# Fitting a helical minibinder to a DUF1508 surface

How can a small bundle of helices grip a surface of exposed strands, where acids and bases lie among hydrophobic side chains? Covering a polar group strips it of water, a cost that a new partner must repay. Our target, a DUF1508 domain-containing protein, poses this problem. All structures and outcomes here are model predictions, untested by experiment.

Target sequence: MAGFYELKKSSDGQFMFNLKAGNGEIILTSERYTAKSSAENGIESVQTNSPKDERYEKKTSTRGEPYFVLKGANGLTIGRSEMYSSTSARDNGIESVKTNGPTKDVRDKT

Starting binder: SRRAEALSLFEQDPSDVIAFQELVDLALSPRAAREYLRSFLERNDFSKMSGRDKEELVARLREAVERRERALQ

Predicted structure:
Amino acid sequence: MAGFYELKKSSDGQFMFNLKAGNGEIILTSERYTAKSSAENGIESVQTNSPKDERYEKKTSTRGEPYFVLKGANGLTIGRSEMYSSTSARDNGIESVKTNGPTKDVRDKT
Amino acid sequence: SRRAEALSLFEQDPSDVIAFQELVDLALSPRAAREYLRSFLERNDFSKMSGRDKEELVARLREAVERRERALQ
């Protein structure tokens, strides 16, 4: 099953998106944007950058939880994973984002 | 606390805009929110960004700070 993006608007008027695997699991979460077009540009950035190994940075929270971020060409974070229970699960999450990120399926829930 | 968690993520990775936004949303004073923005701008390398992309980013981050400042009034 192919993954997809969900573009959302919060009650405070900000925009954000999630990348979901085909089973609906959220695998990457965006920053918040003040304009819808900025969030749409963010989706395009994730689509472009998600196949590139060098755009991923593996991280550990202060509680020891593995996670990762996806970076744009400019070195700034364009998406963040959930916290994982193991580095193996985090690495599987990276592969899921690499597989699903190029999808053109964008579901506008705004 | 959520603020302590956001601070830790931002301190670990100053380029994490998501952690920055979370931290600003939880700032306890206008001064704290402004200091987080100053820290972001001081700790990141913008040499690989076009001038337009940098201006858009800074405007977005400043808007987050201004929104928090208004909420704290």

Every edit is made in the binder, on the best design so far.

## The helical binding face

Problem: Binder Val17 rests against target Glu31. What happens with alanine in its place?

Solution: The mutant underperforms in silico. Alanine only grazes Glu31, so it is probably too small for this space.

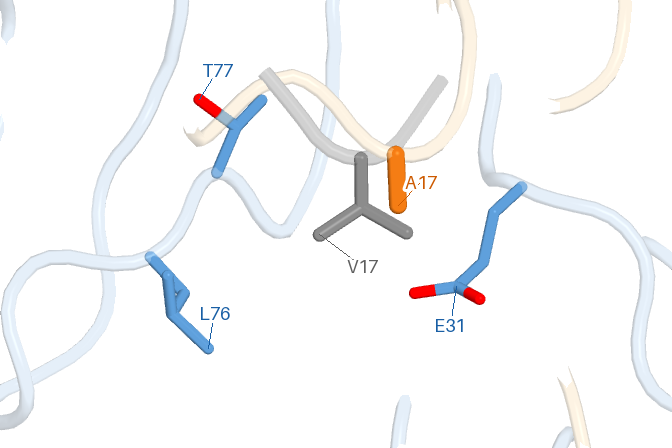
Alanine in place of Val17 near target Glu31, Leu76 and Thr77, with the old side chain gray, the new orange and the target blue. Each close-up shows one of several predicted models, with close polar atoms joined by dashes; only those that persist from model to model count as bonds in the text.

Problem: Binder Glu22 forms a salt bridge with target Arg80. How does tryptophan fare in its place?

Solution: The predicted effect is negative. Tryptophan finds no lasting partner, apparently leaving the lost charge pair uncompensated.

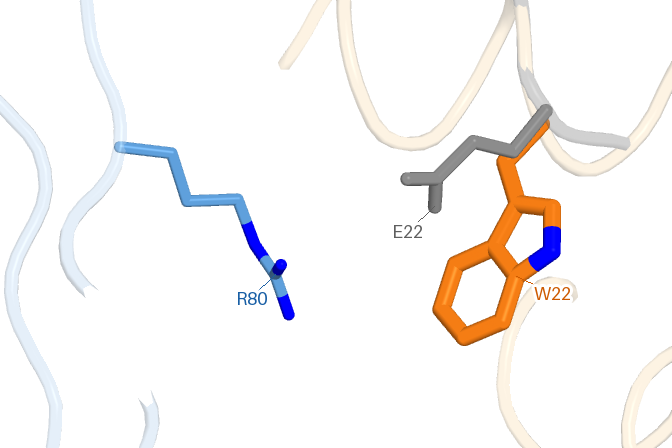
Tryptophan in place of Glu22, with target Arg80.

Problem: Binder Gln12 hydrogen-bonds to the backbone of target Thr60. What about threonine in its place?

Solution: It scores below the starting design. Threonine meets target Tyr67, and binder Ser8 bonds to target Thr62, but these may not repay the lost backbone bond.

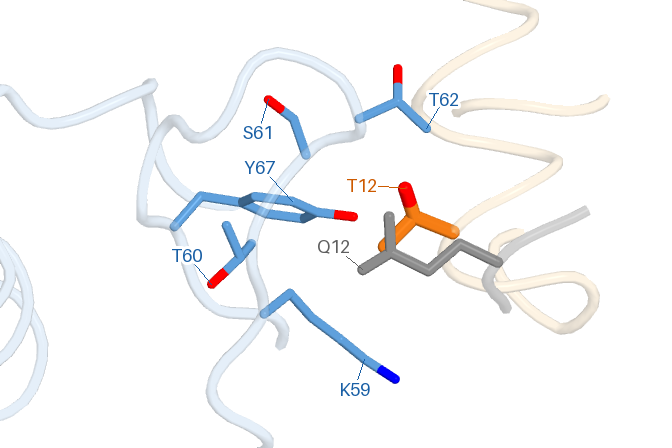
Threonine in place of Gln12, near target Thr60, Thr62 and Tyr67.

Problem: Binder Glu5 pairs with target Arg63, while binder Arg60 pairs with target Glu31 and leans on Tyr33. What follows from leucine in place of Glu5 and glutamine in place of Arg60?

Solution: Together they are predicted to impair binding. Leucine holds no contact, and glutamine hydrogen-bonds to target Glu31 and the Arg32 backbone. Either lost salt bridge could be responsible.

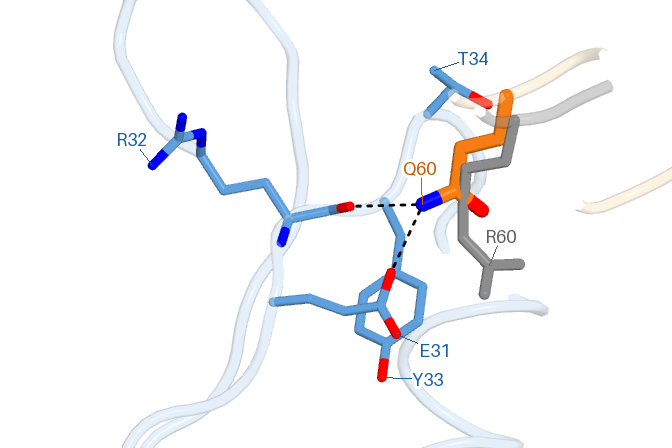
Glutamine in place of Arg60, beside target Glu31 through Thr34.

## Around the target's Glu31 to Thr34 stretch

Problem: Binder Ala64 has no consistent target contact. What does methionine do in its place?

Solution: This mutant outperforms the start in silico and becomes the best design so far. Methionine lies across target Arg32, Tyr33 and Thr34, suggesting that its long, flexible side chain fills a gap.

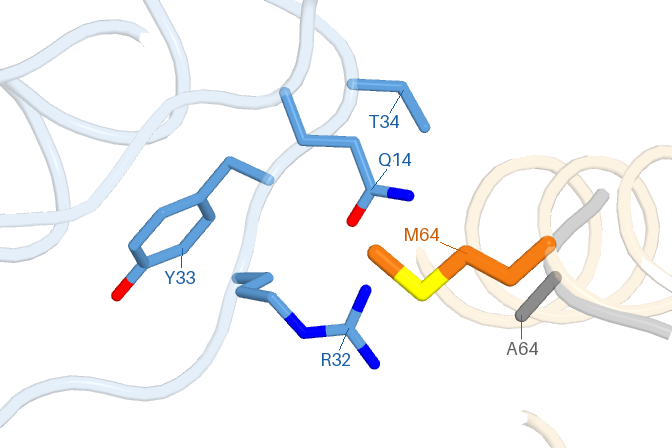
Methionine in place of Ala64, beside target Arg32, Tyr33 and Thr34.

Problem: Binder Gln21 hydrogen-bonds with target Glu31 and Arg32. How does glutamate, nearly identical in shape, fare in its place?

Solution: It is predicted to destabilize the complex greatly. The bond to the Arg32 backbone survives, but a negative charge replaces a hydrogen-bond donor beside Glu31, making repulsion the likely cause.

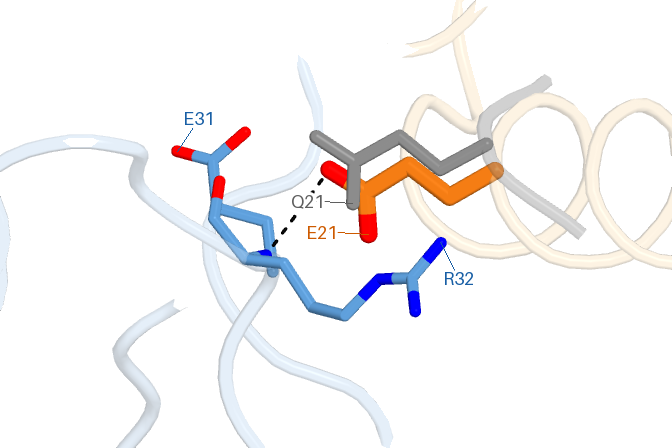
Glutamate in place of Gln21, with target Glu31 and Arg32.

## The charged flanks and helix 4

Problem: Binder Asp16 and Asp25 form salt bridges with target Arg80 and Arg32, respectively. What if we put isoleucine in place of Asp16 and asparagine in place of Asp25?

Solution: The mutant scores far below the best design so far and cannot be placed reliably on the target. Losing the charge pairs may explain this, though neither edit is isolated.

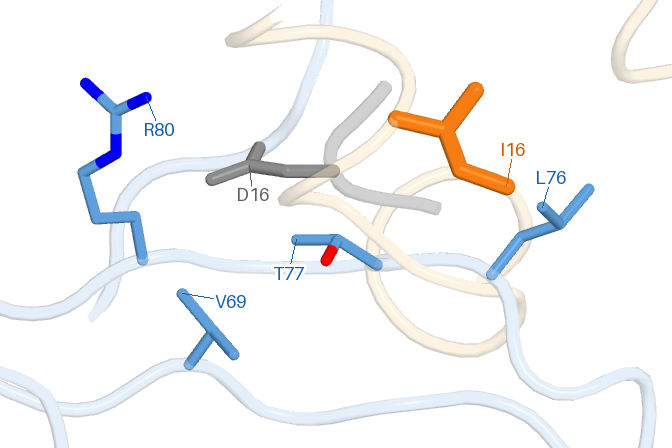
Isoleucine in place of Asp16, overlaid on the earlier pose near target Leu76, Thr77 and Arg80.

Problem: In the binder's loop, Asp13 pairs with target Lys59 and Lys71, close to Glu57. Does glutamate in its place matter?

Solution: The predicted effect is strongly negative. The salt bridges persist, yet binder Gln21 loses its bond to target Glu31. The extra length may shift how the binder sits.

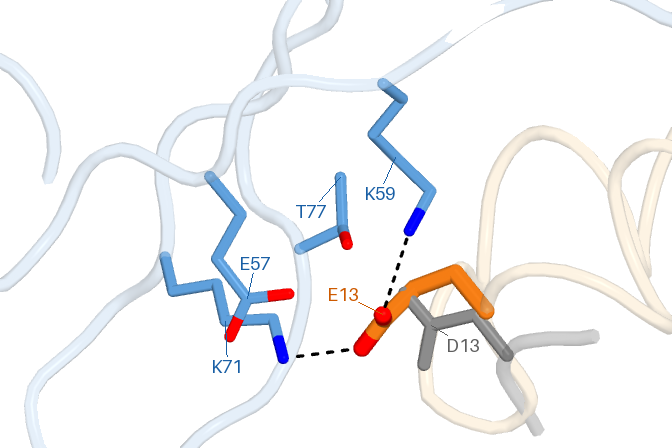
Glutamate in place of Asp13, among target Glu57, Lys59 and Lys71.

Problem: Binder Glu5 now rests on target Thr62, which binder Ser8 just brushes. What about serine in place of Glu5 and arginine in place of Ser8?

Solution: The pair underperforms badly in silico. Arginine takes over the Thr62 contact as serine disengages. Binder Asp25 also ends up near target Asp12, a possible source of repulsion.

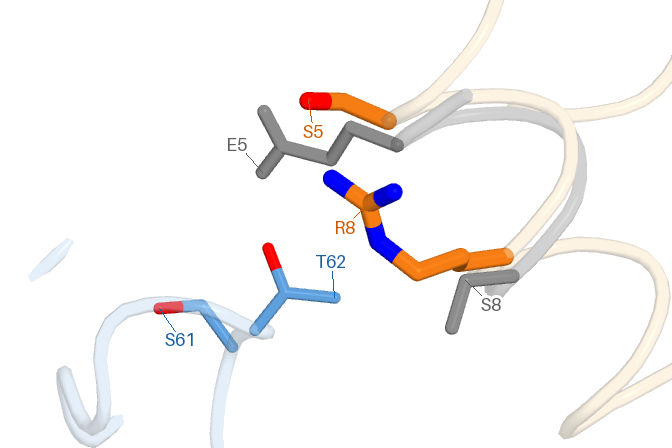
Arginine in place of Ser8 and serine in place of Glu5, near target Ser61 and Thr62.

Problem: Binder Met64 covers target Arg32, Tyr33 and Thr34. How does valine, also hydrophobic, do in its place?

Solution: It is predicted to impair binding severely. Valine keeps none of those contacts, which suggests that this position needs reach.

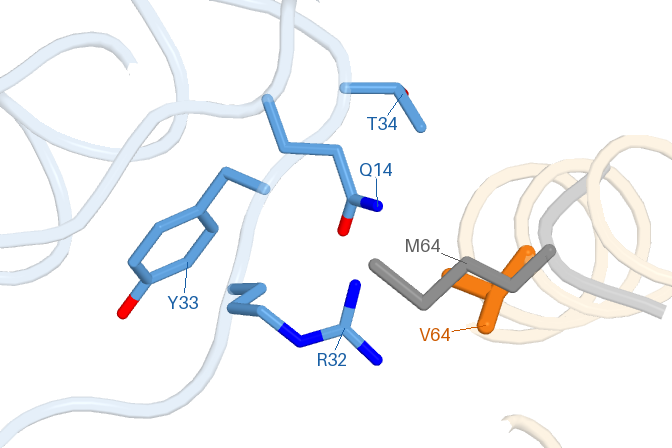
Valine in place of Met64, with target Arg32, Tyr33 and Thr34.

Problem: Binder Asp25 pairs with target Arg32, and binder Glu63 hydrogen-bonds to target Thr34. What comes of threonine in place of Asp25 and lysine in place of Glu63?

Solution: A large destabilization is predicted. Neither newcomer engages the target, and binder Met64 slips off target Tyr33 and Thr34. Any of these losses could contribute.

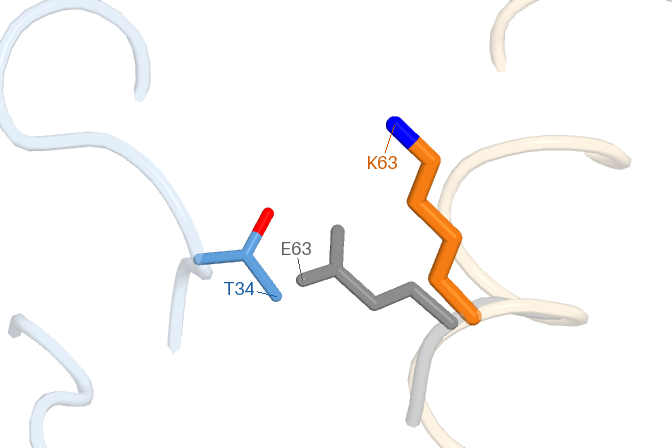
Lysine in place of Glu63, with target Thr34.

Problem: Binder Val17 now touches target Leu76, while binder Arg60 meets target Glu31 and Tyr33. What about threonine in place of Val17 and asparagine in place of Arg60?

Solution: The mutant scores above the best design so far, and both edits are kept. Threonine retains Leu76 and hydrogen-bonds to target Glu31 and the Thr77 backbone. Asparagine bonds to target Thr34 at both side chain and backbone. Together these bonds plausibly outweigh the salt bridges lost by binder Arg60 and Asp16.

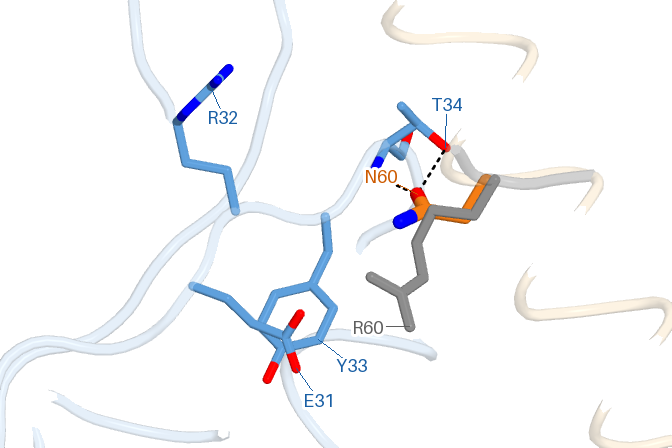
Asparagine in place of Arg60, beside target Glu31 through Thr34.

Problem: Binder Glu5 and Glu63 lie against target Thr62 and Thr34, respectively. What happens with valine in place of Glu5 and lysine in place of Glu63?

Solution: The predicted effect is large and negative. Valine loses contact, while lysine still touches Thr34. The contacts explain little, though the shift toward positive charge may matter.

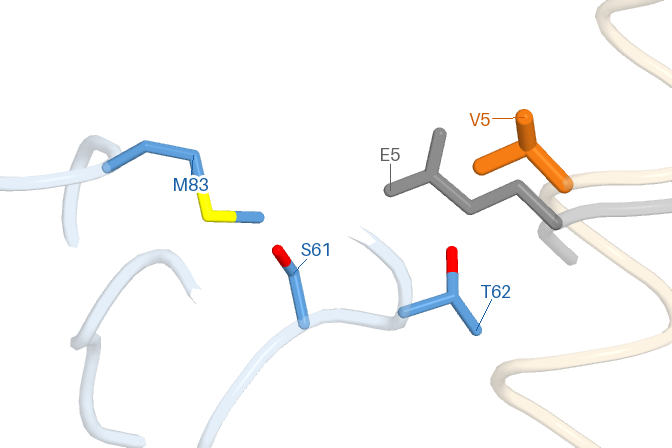
Valine in place of Glu5, near target Ser61, Thr62 and Met83.

Problem: Binder Gln12 now only skims target Thr60, and binder Asn60 bonds to target Thr34. How about glutamate in place of Gln12 and arginine in place of Asn60?

Solution: The mutant scores about level and is not adopted. Glutamate has no stable partner, while arginine recovers target Glu31 and Tyr33. Binder position 60 seems to allow alternative polar arrangements.

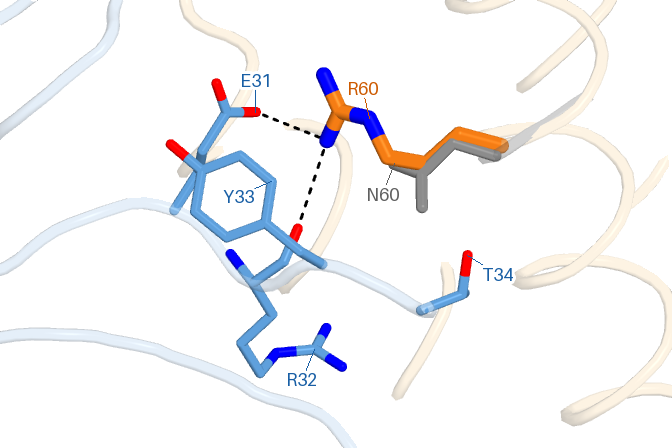
Arginine in place of Asn60, beside target Glu31 through Thr34.

Problem: Binder Thr17 contacts target Glu31, Leu76 and Thr77, and binder Arg67 bonds to the backbone of target Asp12. What follows from histidine in place of Thr17 and proline in place of Arg67?

Solution: This mutant underperforms severely in silico, and its placement is uncertain. Histidine may crowd the interface, proline may disrupt helix 4, or both.

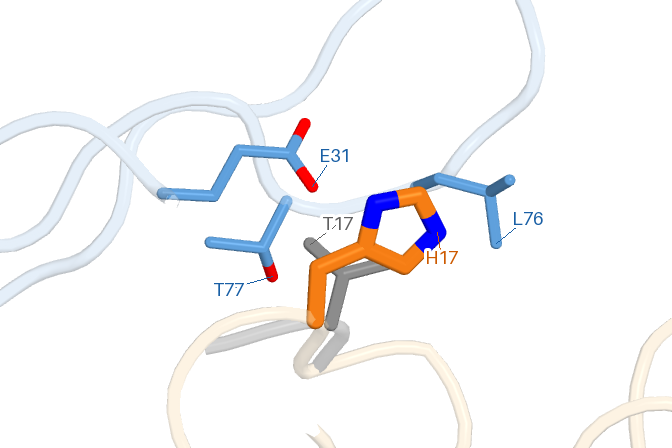
Histidine in place of Thr17, with target Glu31, Leu76 and Thr77.

Problem: Binder Asn60 bonds to target Thr34, and binder Met64 spans target Arg32 through Thr34. What if we restore arginine in place of Asn60 and alanine in place of Met64?

Solution: The pair is predicted to destabilize the complex. Arginine regains its salt bridge to target Glu31, but alanine falls short of the surface. Given the single edits at position 64, lost methionine packing is the likelier cause.

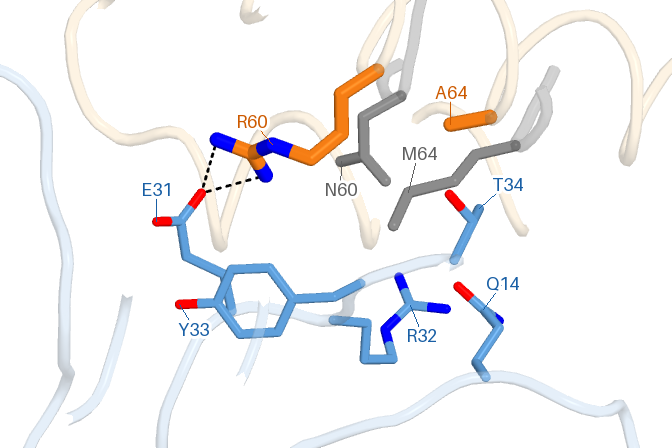
Arginine in place of Asn60 and alanine in place of Met64, near target Glu31 through Thr34.

## The binder's body and the region around its loop

Problem: Binder Phe10 and Leu26 have no regular contact with the target. Do tyrosine in place of Phe10 and alanine in place of Leu26 make a difference?

Solution: They are predicted to improve binding, and both are carried forward. Neither engages the target, so direct contacts do not explain the gain. A subtle repositioning is possible, since binder Asn44 now touches target Leu76 and binder Glu63 again bonds to target Thr34.

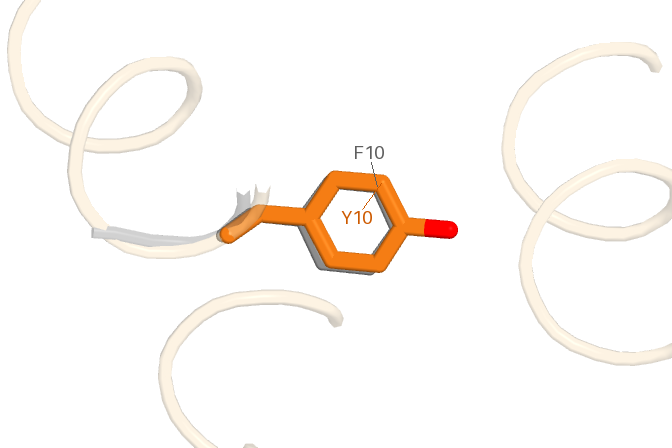
Tyrosine in place of Phe10, with no target residue near enough to draw.

Problem: Binder Thr17 touches target Glu31 and bonds to the Thr77 backbone, while binder Arg67 bonds to the backbone of target Asp12. What about tyrosine in place of Thr17 and glutamine in place of Arg67?

Solution: The result scores far below the best design so far. Tyrosine touches Glu31 without the Thr77 bond, and glutamine bonds to target Gln14. The neighboring binder loop sheds contacts, hinting at crowding by the ring, although either edit could contribute.

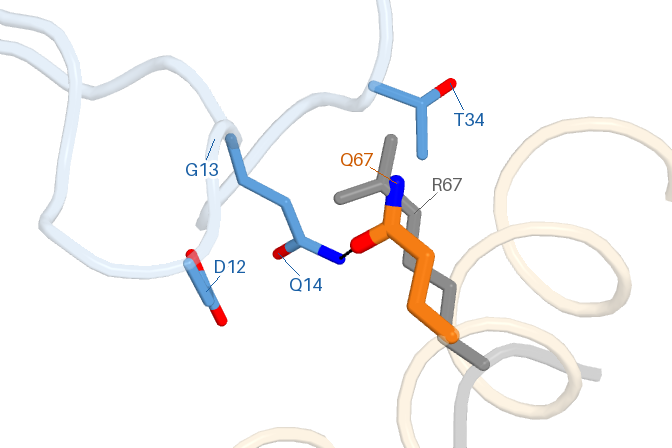
Glutamine in place of Arg67, near target Asp12, Gly13 and Gln14.

Problem: Binder Ser15 hydrogen-bonds with target Lys71, Gly75 and Thr77, and binder Glu56 with target Ser38. What do alanine in place of Ser15 and glutamine in place of Glu56 do?

Solution: Predicted binding is essentially unchanged, and the edits are not kept. Glutamine releases Ser38, while alanine retains the backbone bond to Thr77 and settles against target Leu76. That packing may offset the lost hydrogen bonds.

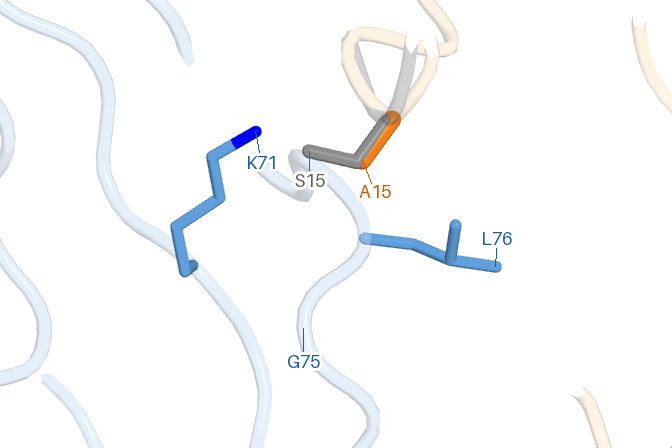
Alanine in place of Ser15, near target Lys71, Gly75 and Leu76.

## The interface as a whole

The best design overall carries Tyr10, Thr17, Ala26, Asn60 and Met64. It far outperforms the start in silico, with a confidently predicted interface.

Final binder: SRRAEALSLYEQDPSDTIAFQELVDAALSPRAAREYLRSFLERNDFSKMSGRDKEELVANLREMVERRERALQ

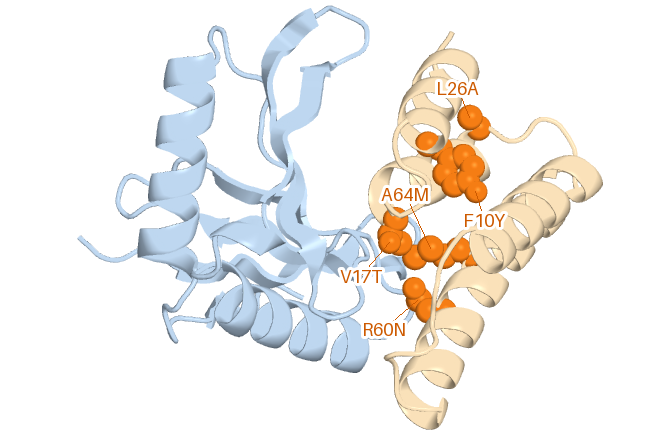
The final complex, with the target pale blue, the binder pale orange and side chains that differ from the start as orange spheres.

What does this target want? The predictions favor a long, flexible hydrophobic side chain at binder position 64, reaching target Arg32 through Thr34. Beside target Glu31, they favor a neutral amide at position 21 and a compact, branched residue such as threonine at 17. Binder Ile18, never edited, lies against the adjacent strands. Position 60 appears to accept asparagine or arginine, and Tyr10 with Ala26 is favored as a pair away from the interface.

Around this centre, the predictions favor binder acids facing target bases: the short Asp13 for Lys59 and Lys71, Glu22 for Arg80, and probably Asp25 for Arg32. They argue against an acid at binder position 21, a longer acid at 13, alanine at 17 and short side chains at 64. With less certainty, because those edits come paired with others, they also disfavor rings at 17, lysine at 63 and proline at 67.